Client: The target is 4a-hydroxytetrahydrobiopterin dehydratase from Dothideomycetes.

Target sequence: MQPKIATGEDENKVKSELEELVSSGWQLDKNEVQVAKTYHLASYRNVKFLSLEIMSRSQLKNHHPVLTTTVSSVTVHWTTHNPPGLTEKDTLMAKYCDNVAEIIGTVDPEESKKCGSAQSQI

Starting nanobody, numbered sequentially along the chain: EVQLQESGGGLVQAGGSLRLSCAASGSNLSYHFMGWYRQAPGKQREVVAVIFSDGSTLYVDSVKGRFTISRDNAKNTVYLQMNSLKPEDTAVYYCNVLILSPGSWEEWGKGTLVTVSS

This is the structural model for those sequences.
């Protein structure tokens, strides 16, 4: 993999951080300018907890992801637009997402599908 | 540099209560993701309760309804109110904050011992 690291970054440090993120399930896009991960969660409540915490931290750090939610998952994309490429902002926020998700608790994709089914109880 | 200091641990009879405090210094940690964790002898450290940046809370099932995490932003302090304590709650309790900035991504307190006797 050859990530496109933004001008002005410590390339060796950012590359090392990206390798660690890839080993934890982050994927570099085909243009090698962003990383993305999908978290699967046991409940919609946990989708909300994770999504809102990522948004709150993004506001605090003034660095924002693309977030996509379903009833049972959160997908997060990190990249930097100015200067364009991957930066330590992206890798730090990706690690933040992993830490919060681990604390909340994630599930395998097959378990998250059960969350999307109607389970109405009387 | 951020530093966390826990206090309020001690020996208590089963069914009793304790209130733990985690005072932060070196930075204002209002609106940060913070939590209480515990490590019993011979066990891995586990999450007990967390308070999200927006003030919402999440608890491990074994303490739900008995423990309450709260935050006083004016005092830069997070609390854990522990009621109806059980011997299995015996552990060292740690406070943590997620910072995740260059050179510093989390801070832990040194811990406070809680012993619950039968």
């Amino acid at each position: 993999m050859q990530p496109k690291i933004a001008t002005g970054e410590d390339e060796n440090k950012v590359k090392s951080e990206l390798e660690e993120l890839v080993s934890s399930g982050w994927q570099l896009d085909k243009n090698e300018v962003q990383v993305a991960k999908t978290y699967h969660l046991a409940s919609y409540r946990n989708v909300k907890f994770l999504s809102l915490e990522i948004m709150s931290r993004s506001q605090l750090k003034n660095h924002h992801p693309v977030l996509t939610t379903t009833v049972s998952s959160v997908t997060v994309h990190w990249t930097t637009h100015n200067p364009p490429g991957l930066t330590e902002k992206d890798t730090l926020m990706a690690k933040y997402c992993d830490n919060v998700a681990e604390i909340i608790g994630t599930v395998d994709p097959e378990e998250s599908k059960k969350c999307g089914s109607a389970q109405s109880q009387i | 540099e951020v530093q966390l200091q826990e206090s309020g641990g001690g020996l208590v009879q089963a069914g009793g209560s304790l209130r733990l405090s985690c005072a932060a210094s070196g930075s204002n940690l209002s609106y940060h993701f913070m939590g209480w964790y515990r490590q019993a002898p011979g066990k891995q450290r586990e999450v007990v309760a967390v308070i999200f940046s927006d003030g919402s809370t999440l608890y491990v099932d074994s303490v739900k309804g008995r423990f309450t995490i709260s935050r006083d932003n004016a005092k830069n302090t997070v609390y854990l109110q522990m009621n109806s304590l059980k011997p299995e709650d015996t552990a060292v309790y740690y406070c943590n904050v997620l910072i995740l900035s260059p050179g510093s991504w989390e801070e832990w307190g040194k811990g406070t011992l809680v012993t619950v006797s039968s």

Consultant: The structures and outcomes here are computed predictions, so real binding may differ.

Client: Does L58E in the nanobody strengthen its binding to the target?

Consultant: No, predicted binding gets weaker. L58, in CDR2, rests against target F49 and I104. Glutamate keeps F49, trades I104 for target I122 and forms a salt bridge with target R45. That pairing apparently cannot repay the cost of putting a charge beside nonpolar side chains. The starting design remains the incumbent, the best so far.

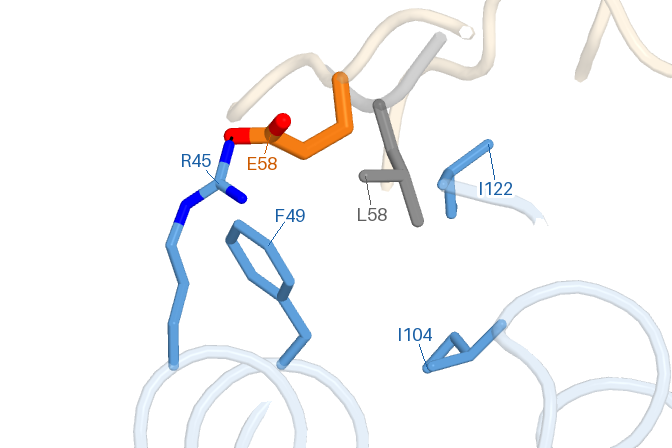
L58E is shown with the old side chain in gray, the new one in orange, and target R45, F49, I104 and I122 in blue. Throughout, dashed lines are the polar contacts of just the one model drawn; the discussion ignores those that don't recur across predictions.

Client: Would the W105D mutant outcompete the incumbent for the target?

Consultant: Plausibly not; they look evenly matched in the predictions. In CDR3, W105 lies against target K95, and aspartate forms a salt bridge with that same lysine. Binder V47 and V50 also pick up target I122. One kind of contact seems to substitute for another, and W105 stays.

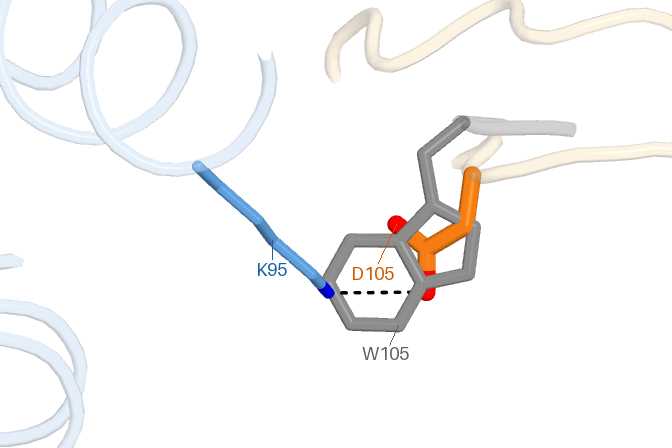
W105D is shown beside target K95.

Client: Does binding survive S53T intact?

Consultant: Yes, it is predicted to stay intact, with no gain. Threonine preserves the backbone and side-chain hydrogen bonds that this CDR2 serine makes to target E53, and also touches target S56, while binder V47 meets target I122. The shared hydroxyl may be what matters. S53 is kept.

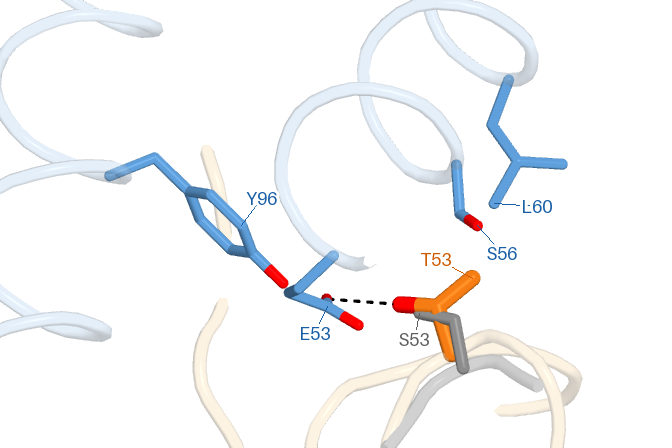
S53T appears with target E53, S56, L60 and Y96.

Client: Suppose I claim that the H32D mutant and the incumbent bind about equally. True or false?

Consultant: False; the mutant is predicted to bind far worse. H32, in CDR1, only grazes target R57 and L60, yet with aspartate the nanobody cannot be placed reliably on the target. Such light contacts do not explain so large a loss, and H32 stays.

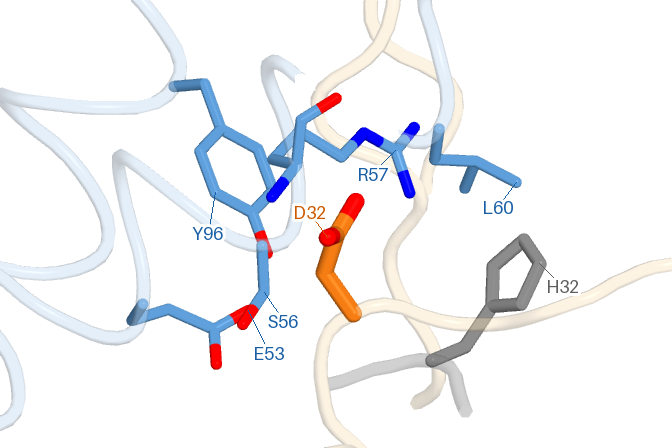
The H32D mutant is laid onto the earlier pose, with target E53, S56, R57, L60 and Y96.

Client: Is E106Q an upgrade over the incumbent for binding?

Consultant: Yes, it is a predicted upgrade. E106, in CDR3, has no lasting contact with the target. With glutamine the pose shifts, and the side chain hydrogen-bonds to target E102 and leans on target I103. A neutral amide can donate a hydrogen bond where a carboxylate would be repelled, which probably lets it approach. E106Q is carried forward.

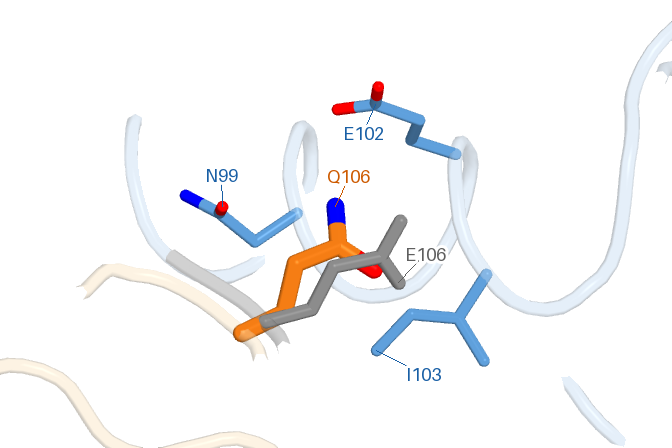
E106Q is shown with target N99, E102 and I103, the old binder laid onto the new pose.

Client: Does S53N strengthen binding?

Consultant: No, modelled binding gets far weaker. In this incumbent, S53 hydrogen-bonds to target E53 and Y96 and touches target R57. The mutant docks differently, with asparagine making no consistent contact. Since threonine is tolerated in the starting design, the site may need a short hydroxyl side chain that a longer amide cannot mimic. Serine stays.

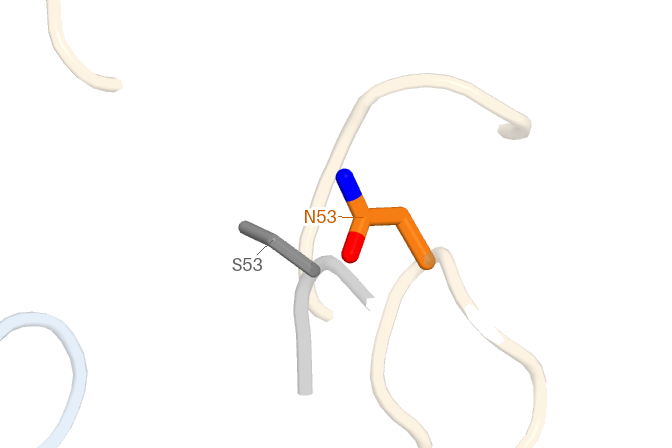
S53N is shown with the old binder laid onto the new pose.

Client: Would the L100I mutant outcompete the incumbent?

Consultant: No, it is expected to lose. L100, in CDR3, sits against target Y96. Isoleucine keeps that contact and adds target R57, K61 and L92, so the contacts alone do not account for the decline. Branching next to the backbone may suit the loop less well. Leucine is retained.

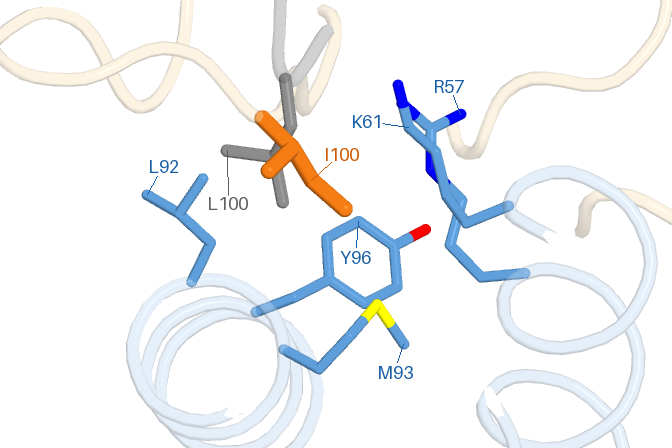
L100I appears with target R57, K61, L92, M93 and Y96, the old binder laid onto the new pose.

Client: Does binding survive L58I intact?

Consultant: No, it weakens in the prediction. Here L58 touches target F49, while isoleucine touches both F49 and target I122. The two side chains are equally large and both nonpolar, so a difference in shape against the aromatic ring is a possible cause. The incumbent stands.

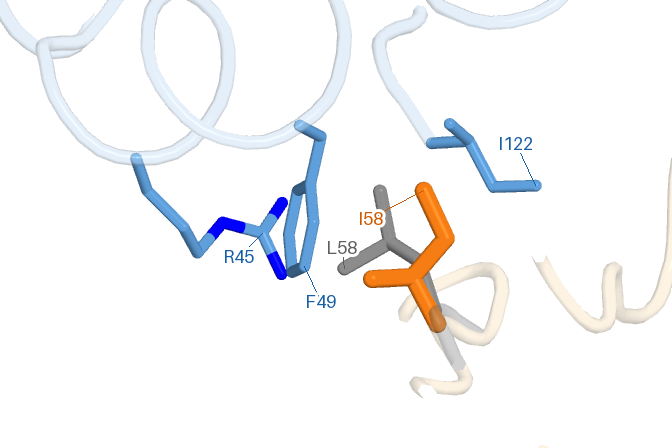
L58I is shown with target R45, F49 and I122, the old binder laid onto the new pose.

Client: True or false: the S104V mutant and the incumbent bind about equally?

Consultant: False; the mutant is predicted to bind better. S104, in CDR3, has no regular partner, whereas valine settles against target L92, K95 and Y96. The pose shifts: binder L58 reaches target R45, binder Q106 hydrogen-bonds to target N99, and binder W105 leaves target K95. Valine probably helps by covering the nonpolar surface formed by a leucine, a ring and the hydrocarbon stem of a lysine. S104V joins E106Q in the incumbent.

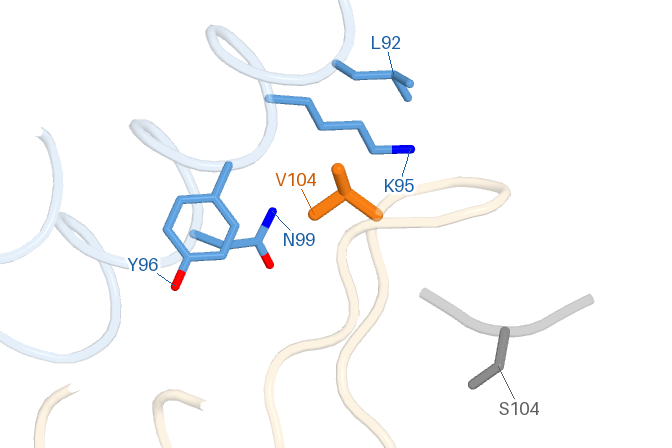
S104V appears with target L92, K95, Y96 and N99, the old binder laid onto the new pose.

Client: Is L98F an upgrade for binding?

Consultant: No, it is a large predicted downgrade. L98, in CDR3, nestles against target Y96 and N99, and with phenylalanine no dependable binding arrangement emerges. The space against this helix may be too tight for a rigid ring. L98 stays.

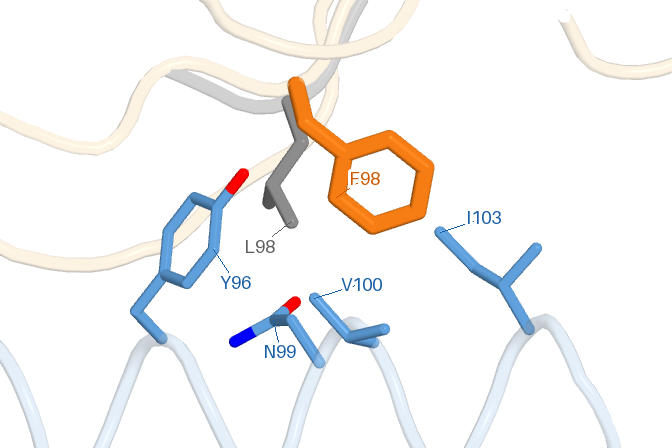
The L98F mutant is laid onto the earlier pose, with target Y96, N99, V100 and I103.

Client: Does F52L strengthen binding?

Consultant: No, computed binding gets far weaker. F52, in CDR2, spans target F49, E53 and I104. Leucine gives these up and touches only the target's own L52. Binder D61 gains a salt bridge with target R45 as binder L58 loses that arginine. The broad ring seems to cover surface that leucine cannot, and it is kept.

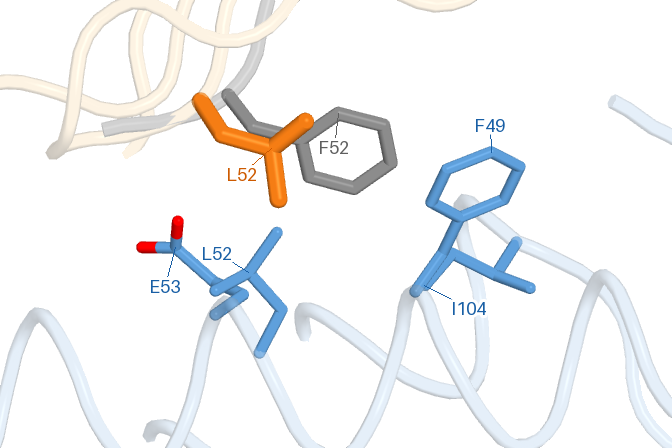
F52L is shown with target F49, L52, E53 and I104.

Client: Would the V104Y mutant outcompete the incumbent?

Consultant: No, it is expected to lose by a wide margin. Tyrosine still lies against target K95 and Y96, but exchanges valine's packing against target L92 for a hydrogen bond to its backbone. Binder L100 also loses target K61 and L92. The bulky ring may disturb the seating of the loop, so valine stays.

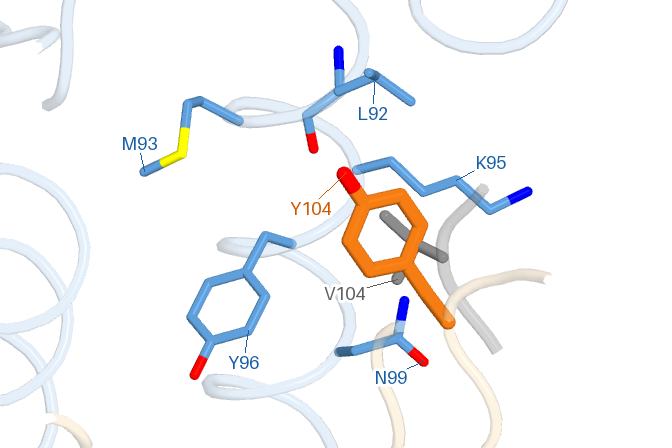
V104Y appears with target L92, M93, K95, Y96 and N99.

Client: Does binding survive Y31I intact?

Consultant: No, it is predicted to weaken sharply. Y31, in CDR1, makes a backbone hydrogen bond to target R57, and the mutant finds no convincing position on the target. Isoleucine has the same backbone groups, so that contact does not itself explain the loss; the loop's shape might change. Y31 is retained.

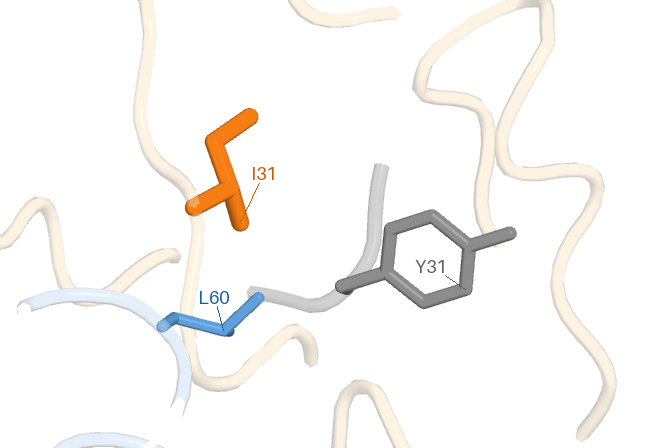
The Y31I mutant is laid onto the earlier pose, with target L60.

Client: The L98W mutant and the incumbent bind about equally. True or false?

Consultant: False; the mutant's predicted binding is far worse. The nanobody adopts another pose, with tryptophan against target L52 and S56 instead of leucine's partners, target Y96 and N99. Together with L98F, this suggests that the original site lacks room for an aromatic side chain. Leucine stays.

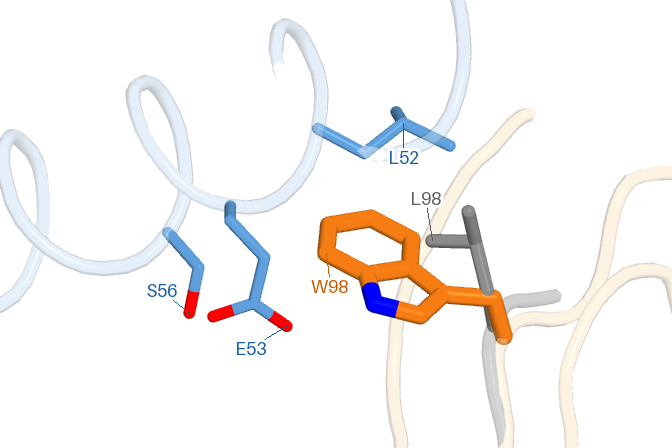
L98W is shown with target L52, E53 and S56, the old binder laid onto the new pose.

Client: Is S56W in the nanobody an upgrade over the incumbent?

Consultant: No, it is a steep downgrade in modelled binding. Binder S56, in CDR2, just brushes target F49, and with tryptophan the docking becomes uncertain. A lightly engaged residue does not necessarily have space around it, though crowding is only a guess here. The replacement is dropped.

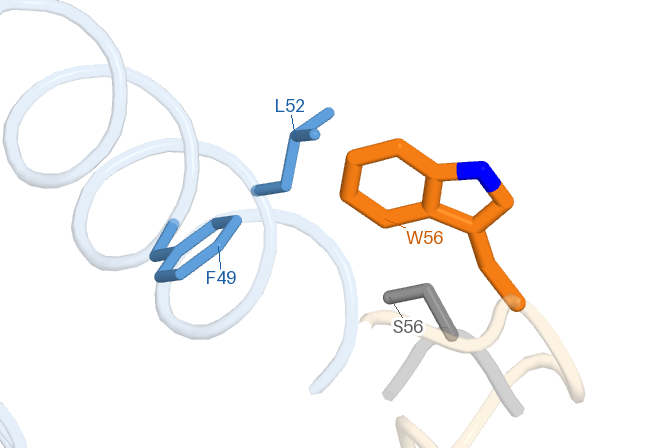
S56W appears with target F49 and L52.

Client: With S104V now in place, does L58I strengthen binding?

Consultant: No, predicted binding again gets weaker. L58 now touches target R45, F49 and I122, and isoleucine keeps only F49. The pose shifts, taking binder V47 and V50 off target I122 and moving binder F52 from target I104 to target L52. Binder Y37 gains target I103 and binder Q106 hydrogen-bonds to target E102, but these apparently do not compensate. L58 stays.

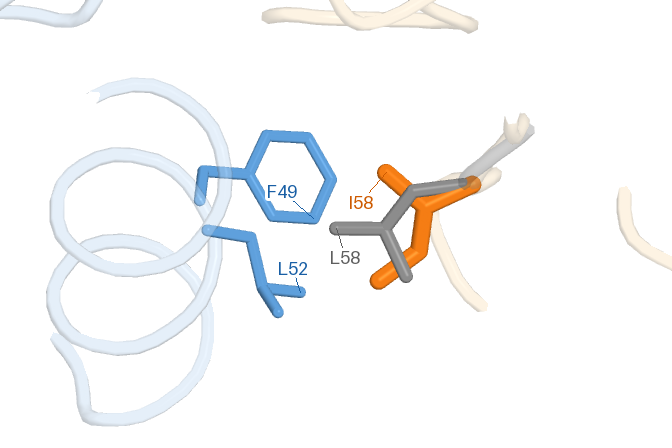
L58I is shown with target F49 and L52, the old binder laid onto the new pose.

Client: Would the F33L mutant outcompete the incumbent?

Consultant: Yes, the predictions suggest it would. At this CDR1 position, leucine touches target E53, V100 and I103, just as phenylalanine does. Elsewhere, binder V47 and V50 lose target I122, and binder L58 loses target R45. The contacts do not explain the gain, though a smaller, more flexible side chain may fit more easily here. F33L is carried forward.

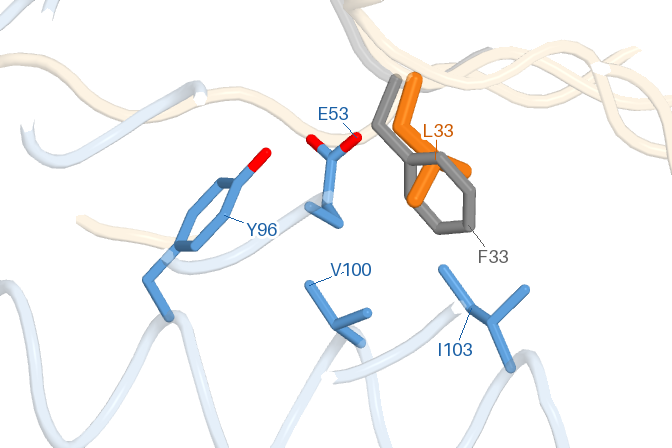
F33L appears with target E53, Y96, V100 and I103.

Client: In this new incumbent, does binding survive F52L intact?

Consultant: No, it is predicted to weaken. Leucine holds on to target F49 but loses the ring's contacts with target E53 and I104. Binder V47 gains target I122 and binder S56 gains target F49, seemingly too little in return. Phenylalanine is favored in both backgrounds and stays.

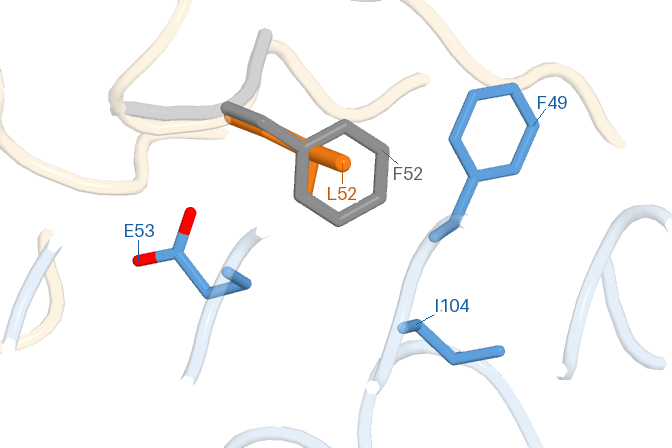
F52L is shown with target F49, E53 and I104.

Client: Which design comes out best overall?

Consultant: The F33L/S104V/E106Q mutant does. It is predicted to bind far better than the starting design, and its interface is modelled with confidence.

Its sequence is: EVQLQESGGGLVQAGGSLRLSCAASGSNLSYHLMGWYRQAPGKQREVVAVIFSDGSTLYVDSVKGRFTISRDNAKNTVYLQMNSLKPEDTAVYYCNVLILSPGVWQEWGKGTLVTVSS

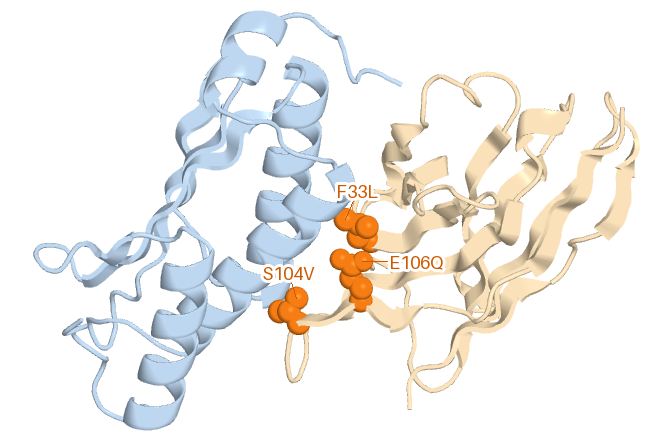
The final complex has the target in pale blue, the binder in pale orange and the F33L/S104V/E106Q side chains as orange spheres.

Client: So what does this target want from a binder?

Consultant: The predictions favor moderately sized aliphatic side chains along the target helix that runs through L92, Y96, V100 and I103. Binder L33 covers target V100 and I103, binder L98 meets target Y96, N99 and I103, and binder L100 and V104 gather around target L92 and Y96. Near target F49, they favor an aromatic ring at binder position 52 and leucine at 58.

Among polar contacts, they favor a small hydroxyl residue at binder position 53, where serine bonds to target E53 and R57, and neutral glutamine at 106, which bonds to target N99. Binder Y31 and H32 are best left alone, despite their modest contacts.

They disfavor aromatic bulk at binder positions 56, 98 and 104, isoleucine in place of leucine at 58 or 100, leucine at 52 and asparagine at 53. Acidic replacements at 58 and 105 form salt bridges without improving predicted binding, so a good fit appears to matter more here than an added charge pair.